Q: The target is a DUF3052 domain-containing protein from Actinomycetota.

Target sequence: MLLVNAPQSLPLDGDACDDGRPEPYDVILLFCPDAAALREGFAAARERLARDGGLWVCWPKRSSGVATDLSENPVRDHGLAQGLVDNKVCAVDETWSGLRFVYRLRDR

Starting binder: SEAAEQYLRMIRWIASVSRKLRRGDFTLEELRESKEAFEFYFELEMKAAKELSEAQREFLETLRDEVLEKFEERMREQ

Here is the predicted structure of the unmutated complex.
């Protein structure tokens, strides 16, 4: 597991793997408070993702009260442009929404 | 917090099961046994995890379902 840009509410940031092996990761959480963070972080996270793994892009929920220029559609558009496909959306916690990106089957 | 630590510990554990599935060469019987053990330990941990929020529980269940789907895919390949 890799956490990128984890919020202060989480006790870990960076490589949270069980054995300290960095790559490839089966679960990556990329926390994006805004579109700049998404643009800066997505490609590096994609390169570290296992071919059968999930990259969760996380952004602040509207209900959190945190100002953001991100929502589901801009996040989806970015991931598709970067060559991944989305397959799930859900809350990650009380503050964060997440959209799961995976490699296309032909790229695995 | 205790809840945040428990939440991350569960995500890490679920990811480790997925990695073992990707790296291992398993018989059909080993896949069935490992899937059953995974389901049992997940249920046990969720029952013990009193401090998790509803959103955190839903995310953990989402990750569990992804791993269960990987078990099913591997079993079909046998």
């Amino acid at each position: 597991m890799l956490l990128v840009n984890a919020p202060q509410s989480l006790p870990l940031d960076g490589d949270a793997c069980d054995d300290g092996r960095p790559e490839p990761y089966d679960v990556i959480l990329l926390f994006c408070p805004d579109a700049a963070a998404l643009r800066e972080g997505f490609a590096a996270a994609r390169e570290r993702l296992a071919r059968d793994g999930g990259l969760w892009v996380c952004w602040p929920k509207r209900s959190s009260g945190v100002a953001t220029d991100l929502s589901e559609n801009p996040v989806r558009d970015h991931g598709l442009a970067q060559g991944l496909v989305d397959n799930k959306v859900c809350a990650v916690d009380e503050t964060w929404s997440g959209l799961r990106f995976v490699y296309r089957l032909r790229d695995r | 917090s205790e809840a945040a630590e428990q939440y991350l510990r569960m995500i890490r554990w679920i990811a480790s099961v997925s990695r073992k599935l990707r790296r291992g060469d398993f018989t059909l019987e080993e896949l069935r046994e490992s899937k059953e053990a995974f389901e049992f330990y997940f249920e046990l941990e969720m029952k013990a995890a009193k401090e998790l929020s509803e959103a955190q529980r839903e995310f953990l269940e989402t990750l569990r379902d992804e791993v269960l789907e990987k078990f099913e895919e591997r079993m079909r390949e046998q």

A: All structures and binding outcomes here are computational estimates, and none has been measured.

Q: Suppose the first round changes the binder's phenylalanine 59 to serine. This helix 3 residue rests against the target's Leu29, Trp56, Cys90 and Val92. What happens to binding?

A: It is predicted to weaken greatly. Ser59 only grazes target residues 88 to 90, and the binder shifts. Serine probably cannot cover the hydrophobic strand surface that the ring occupied.

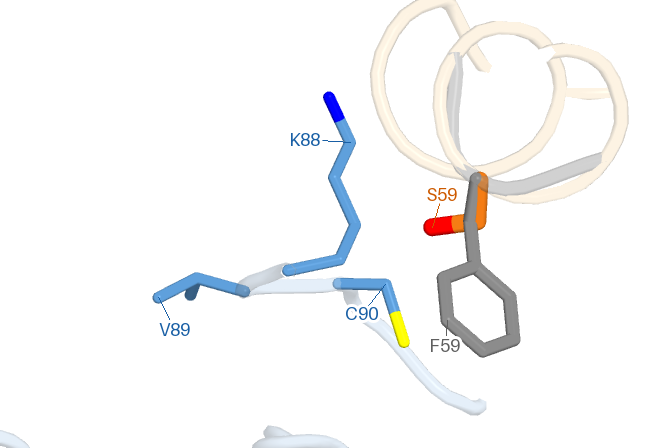
Phenylalanine 59 to serine near target Lys88, Val89 and Cys90, with the old binder overlaid on the new pose (old side chain gray, new orange, target blue). Each close-up shows one of several predicted models, with close polar atoms joined by dashes; a bond that most other predictions lack is treated as absent in the text.

Q: In helix 1, Ser18 hydrogen-bonds to the target's Asp26. Which way does binding move with serine 18 to arginine?

A: Neither way appreciably, by prediction. Arg18 forms a salt bridge with Asp26 and bonds to the target's Asp52 backbone. But it nears the target's positive Arg100, and binder Lys70 loses its backbone bond to Asp52, so gains and costs may cancel.

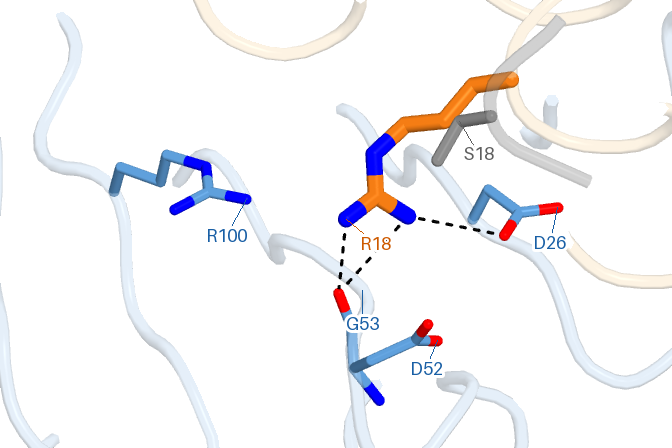
Serine 18 to arginine, with target Asp26, Asp52 and Arg100.

Q: Ala15, also in helix 1, touches the target's Val27. Is binding predicted to drop with alanine 15 to leucine?

A: Yes, steeply. Leu15 reaches the target's Met1 as well as Val27, but binder Arg12 and Ser18 lose contacts. The extra bulk may push the helix away.

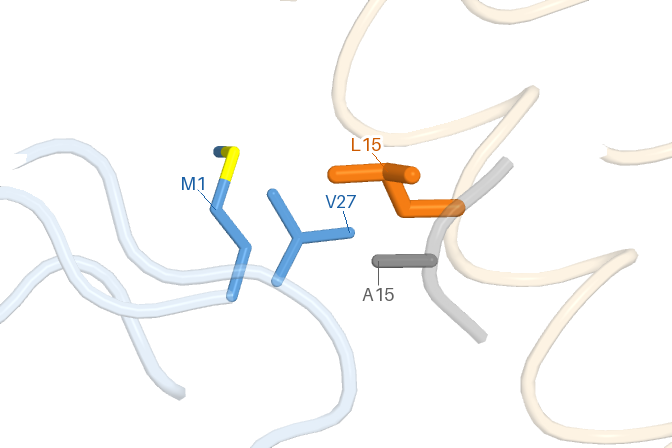
Alanine 15 to leucine, with target Met1 and Val27.

Q: Does alanine 15 to lysine, at that same spot against Val27, retain less affinity than the baseline?

A: Much less, as modelled. Lys15 bonds to the target's Met1 backbone and pairs with its Asp18, but leaves Val27, while binder Leu8 and Arg12 lose contacts. Again, the site seems too tight for a long side chain.

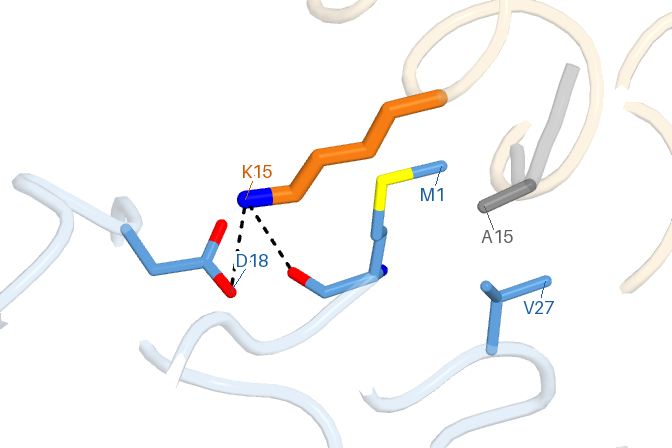
Alanine 15 to lysine, with target Met1, Asp18 and Val27.

Q: Arg12 in helix 1 touches the target's Ala16 and hydrogen-bonds to its backbone. Does arginine 12 to alanine make a weaker binder?

A: A stronger one is predicted, and it becomes the baseline. Ala12 only brushes the target's Met1, but binder Ala15 now meets Met1 and Ala4 meets the target's Pro11. Removing the long side chain may let the helix settle closer.

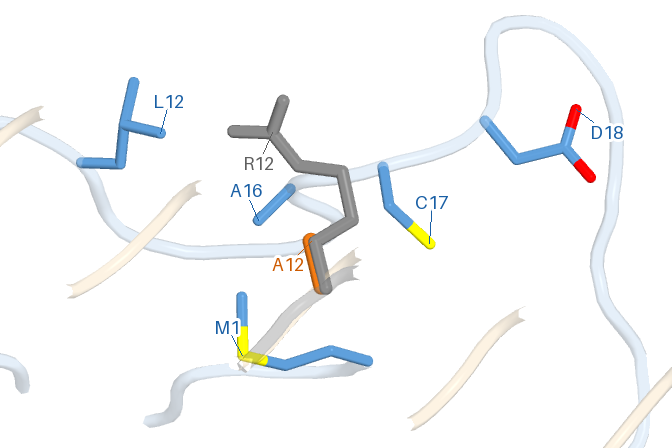
Arginine 12 to alanine, with target Met1, Leu12 and Ala16.

Q: Next come leucine 8 to phenylalanine, arginine 22 to glutamine and phenylalanine 59 to leucine. On the target, Leu8 nestles among Leu3, Leu10, Pro11 and Leu12, Arg22 pairs with Asp26 and Asp52, and Phe59 covers the hydrophobic strands. Would these hurt?

A: Yes, badly, by prediction, and no reliable bound arrangement emerges. Crowding, lost charge or reduced packing could each contribute, but the mutations cannot be separated.

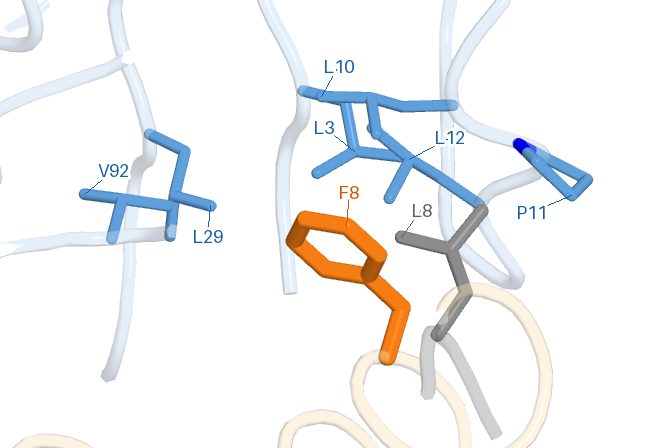
Leucine 8 to phenylalanine, with target Leu3, Leu10, Pro11 and Leu12.

Q: Lys70 in helix 3 forms salt bridges with the target's Asp26 and Asp52. What follows from lysine 70 to asparagine?

A: Binding would likely weaken a great deal. Asn70 has no lasting target contact, and binder Ser18 loses its bond to Asp26. This acidic patch seems to need lysine's reach and charge.

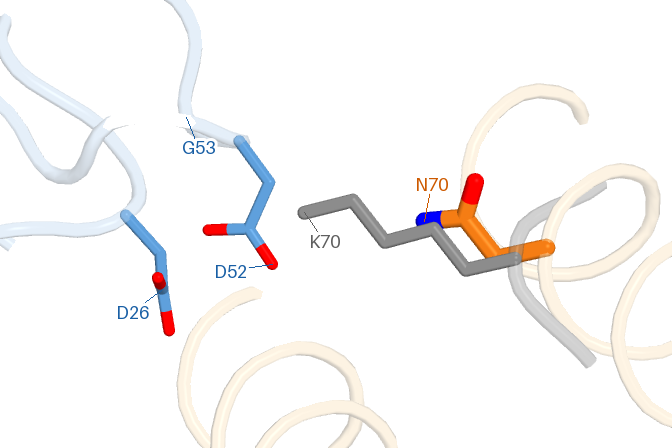
Lysine 70 to asparagine, with target Asp26, Asp52 and Gly53.

Q: Take leucine 8 to phenylalanine, alanine 12 to glutamate and phenylalanine 59 to tyrosine. Leu8 and Phe59 fill their hydrophobic sites, and Ala12 brushes the target's Met1. Which direction does binding go?

A: Sharply downward in the prediction, with no dependable placement of the binder. All three side chains grow, so crowding is plausible. Phe8 features in both combinations so far, but is never tested alone.

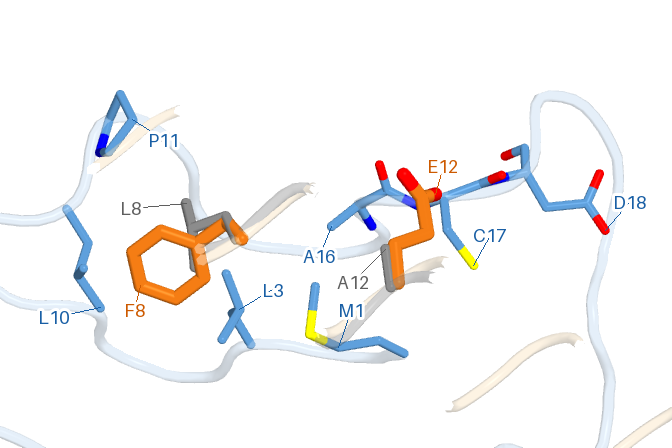
Leucine 8 to phenylalanine and alanine 12 to glutamate, overlaid on the earlier pose near target Met1, Leu3, Pro11 and Asp18.

Q: Early in helix 3, Ala55 touches the target's Asp93 and Glu94, and its backbone bonds to Glu94. Should binding drop with alanine 55 to proline?

A: No, it is predicted to stay level, so the baseline stands. Pro55 keeps the Asp93 contact, though both it and binder Ser53 lose hydrogen bonds to Glu94. Proline often suits a helix's first turn, and those bonds may matter little.

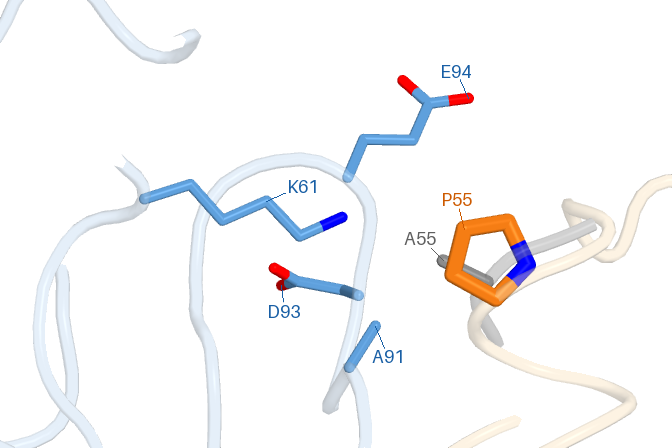
Alanine 55 to proline, with target Asp93 and Glu94.

Q: Consider arginine 19 to glutamate, glutamate 54 to tyrosine and threonine 62 to tryptophan. Arg19 pairs with the target's Asp18, Glu54 skims its Glu94, and Thr62 touches its Trp56 and Cys90. Is less affinity retained?

A: About the same is predicted, and none is kept. Glu19 pairs with the target's Arg21, Tyr54 makes no consistent contact, and Trp62 lies against the target's Trp56, Lys88 and Arg100. Binder Phe59 and Leu63 lose some packing, possibly offsetting the gains.

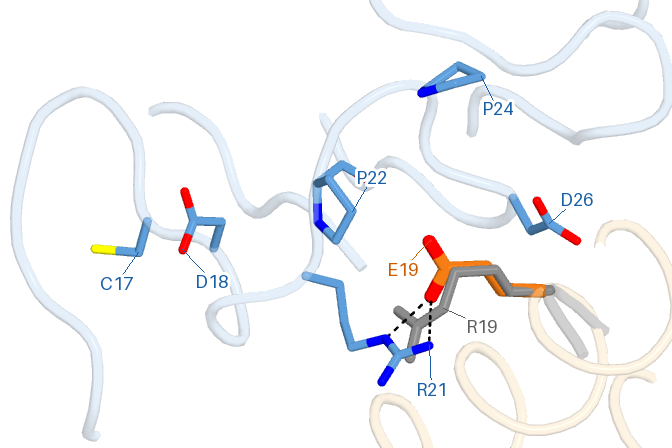
Arginine 19 to glutamate, with target Asp18, Arg21 and Asp26.

Q: Arg22 in helix 1 bridges the target's Asp26 and Asp52 and bonds to its Pro24 backbone. Does arginine 22 to asparagine weaken the binder?

A: Yes, weaker binding is expected. Asn22 still hydrogen-bonds to both aspartates, but neutral bonds probably cannot replace salt bridges here.

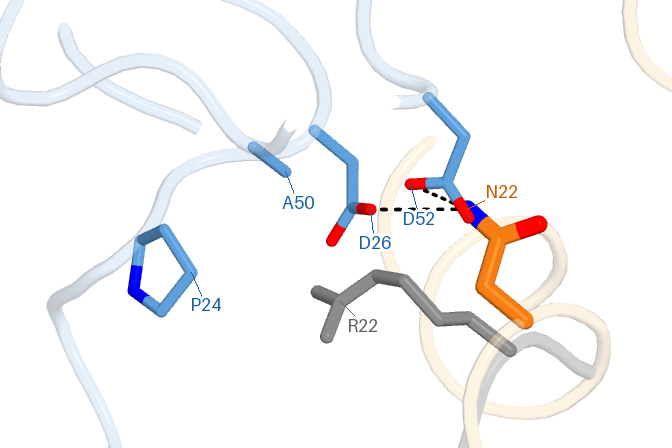
Arginine 22 to asparagine, with target Pro24, Asp26 and Asp52.

Q: Ser16 in helix 1 has no regular contact with the target. Would serine 16 to aspartate hurt?

A: No, it should help, and this becomes the baseline. Asp16 forms a salt bridge with the target's Arg21, while binder Ala12 settles against the target's Met1 and Asp19. The charge pair probably steadies that loop.

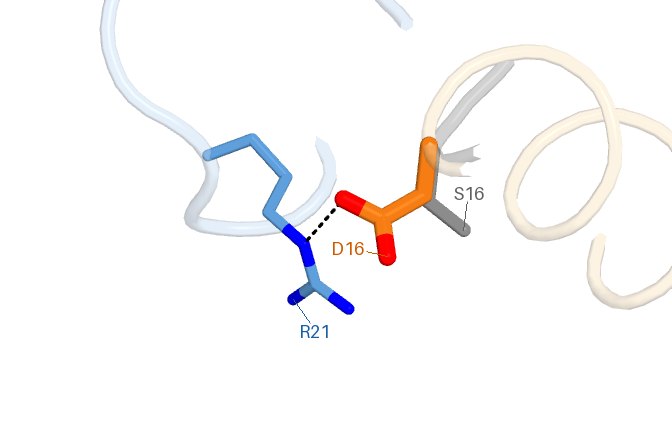
Serine 16 to aspartate, with target Arg21.

Q: Binder Arg19 now sits near the target's similarly charged Arg21. What would arginine 19 to lysine do?

A: It would probably weaken binding. Lys19 pairs with the target's Glu23, but the bridge from binder Asp16 to Arg21 disappears, along with Ala12's packing. The new pair seems a poor trade.

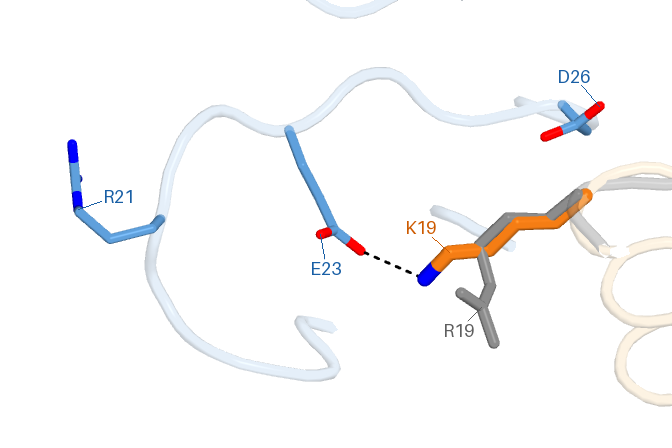
Arginine 19 to lysine, with target Arg21, Glu23 and Asp26.

Q: And the direction for aspartate 16 to arginine, replacing the partner of the target's Arg21?

A: Steeply downward, as computed. Arg16 pairs with the target's Asp18 instead, Ala12 loses its packing, and binder Arg23 ends up near Arg21. Taken with serine and aspartate, this suggests the position favors negative charge.

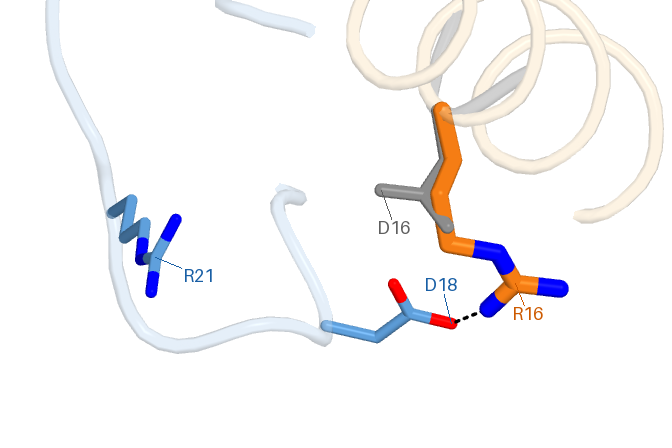
Aspartate 16 to arginine, with target Asp18 and Arg21.

Q: Ala15 now touches the target's Met1 and Val27. Is a drop predicted for alanine 15 to tyrosine?

A: Yes, a large one. Tyr15 touches Met1 and bonds to its backbone, but loses Val27, and binder Ala12 and Lys70 lose contacts. As with leucine and lysine, size is the likely problem.

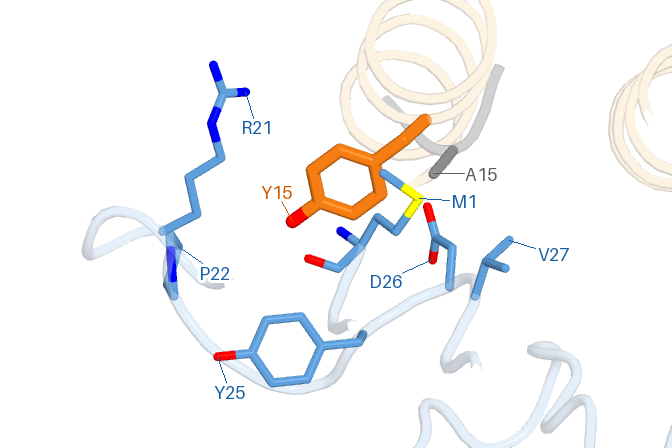
Alanine 15 to tyrosine, with target Met1, Asp26 and Val27.

Q: Now serine 18 to isoleucine, glutamine 56 to glycine and leucine 63 to isoleucine. The original residues touch the target's Asp26, Asp93 and Trp56, respectively. Does this variant hold less affinity?

A: Far less, by prediction, with no trustworthy bound structure. Glycine can loosen a helix and branched isoleucine may fit awkwardly, but no single mutation can be blamed.

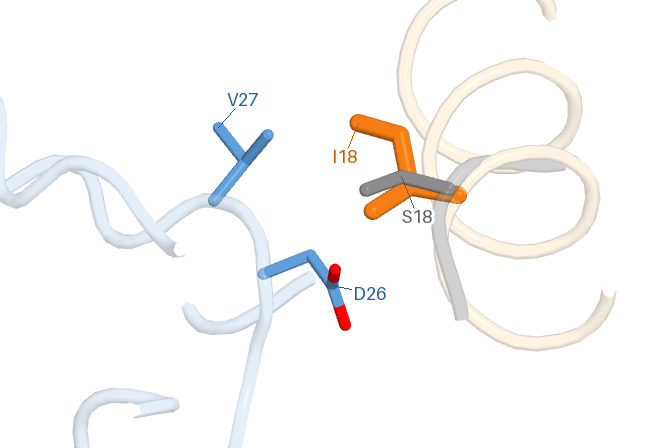
Serine 18 to isoleucine, overlaid on the earlier pose near target Asp26 and Val27.

Q: On the current baseline, Ala55 touches the target's Asp93. Does alanine 55 to proline make this binder weaker?

A: It is modelled as roughly equivalent and is not kept. Pro55 touches the target's Asp93 and Glu94, again suggesting a tolerant position.

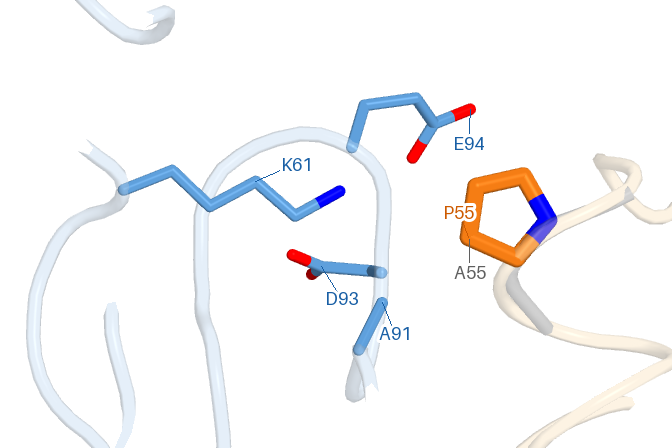
Alanine 55 to proline, with target Asp93 and Glu94.

Q: Would serine 18 to alanine, glutamate 58 to asparagine and glutamate 66 to aspartate hurt? Ser18 bonds to the target's Asp26, Glu58 has no stable contact, and Glu66 pairs with the target's Lys88 and Arg100.

A: No, they are predicted to help, and all are kept. Ala18 rests against Asp26, Asn58 stays free, and Asp66 preserves both salt bridges. Binder Arg22 gains contacts, while Lys70 loses its bridge to Asp26. Shorter side chains may fit more snugly, but no one mutation earns the credit.

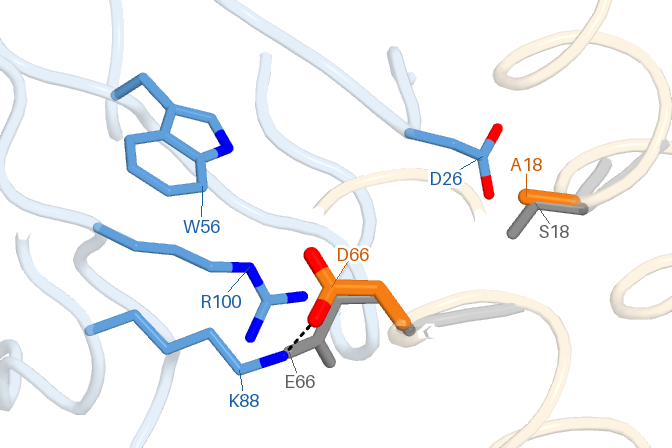
Glutamate 66 to aspartate and serine 18 to alanine, with target Asp26, Lys88 and Arg100.

Q: Which design is best overall?

A: This last one, predicted to bind far better than the start, with a confidently modelled interface. It carries Ala12, Asp16, Ala18, Asn58 and Asp66.

Final binder: SEAAEQYLRMIAWIADVARKLRRGDFTLEELRESKEAFEFYFELEMKAAKELSEAQRNFLETLRDDVLEKFEERMREQ

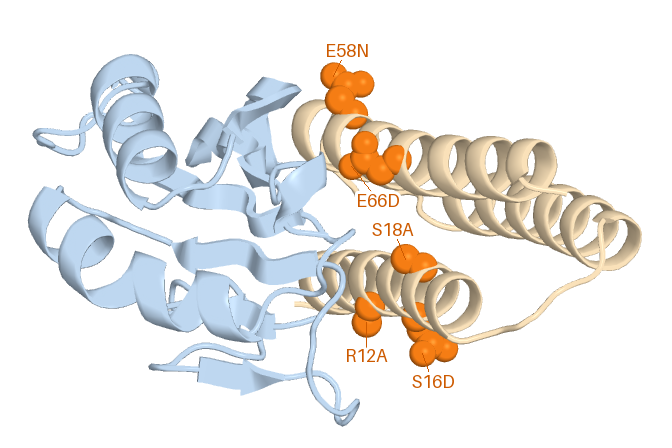
The final complex, with the target pale blue, the binder pale orange and changed side chains as orange spheres.

Q: What does this target want from a binder?

A: The predictions favor two hydrophobic anchors: Phe59 on the target's strands, flanked by Thr62 and Leu63, and Leu8 beside the target's Leu3 and Pro11, though Leu8 is never varied alone. They favor alanine at binder positions 12 and 15, where helix 1 lies close to the target.

Around these, they favor matched charges: Arg22 and Lys70 facing the target's Asp26 and Asp52 patch, Asp16 facing its Arg21, and an acidic residue at 66 facing its Lys88 and Arg100. Binder position 55 tolerates proline, and 18 accepts serine, arginine or, in combination, alanine.

They disfavor bulk at 15, a small polar residue at 59, arginine at 16, lysine at 19 and loss of positive charge at 22 or 70, even when the replacement makes new contacts of its own.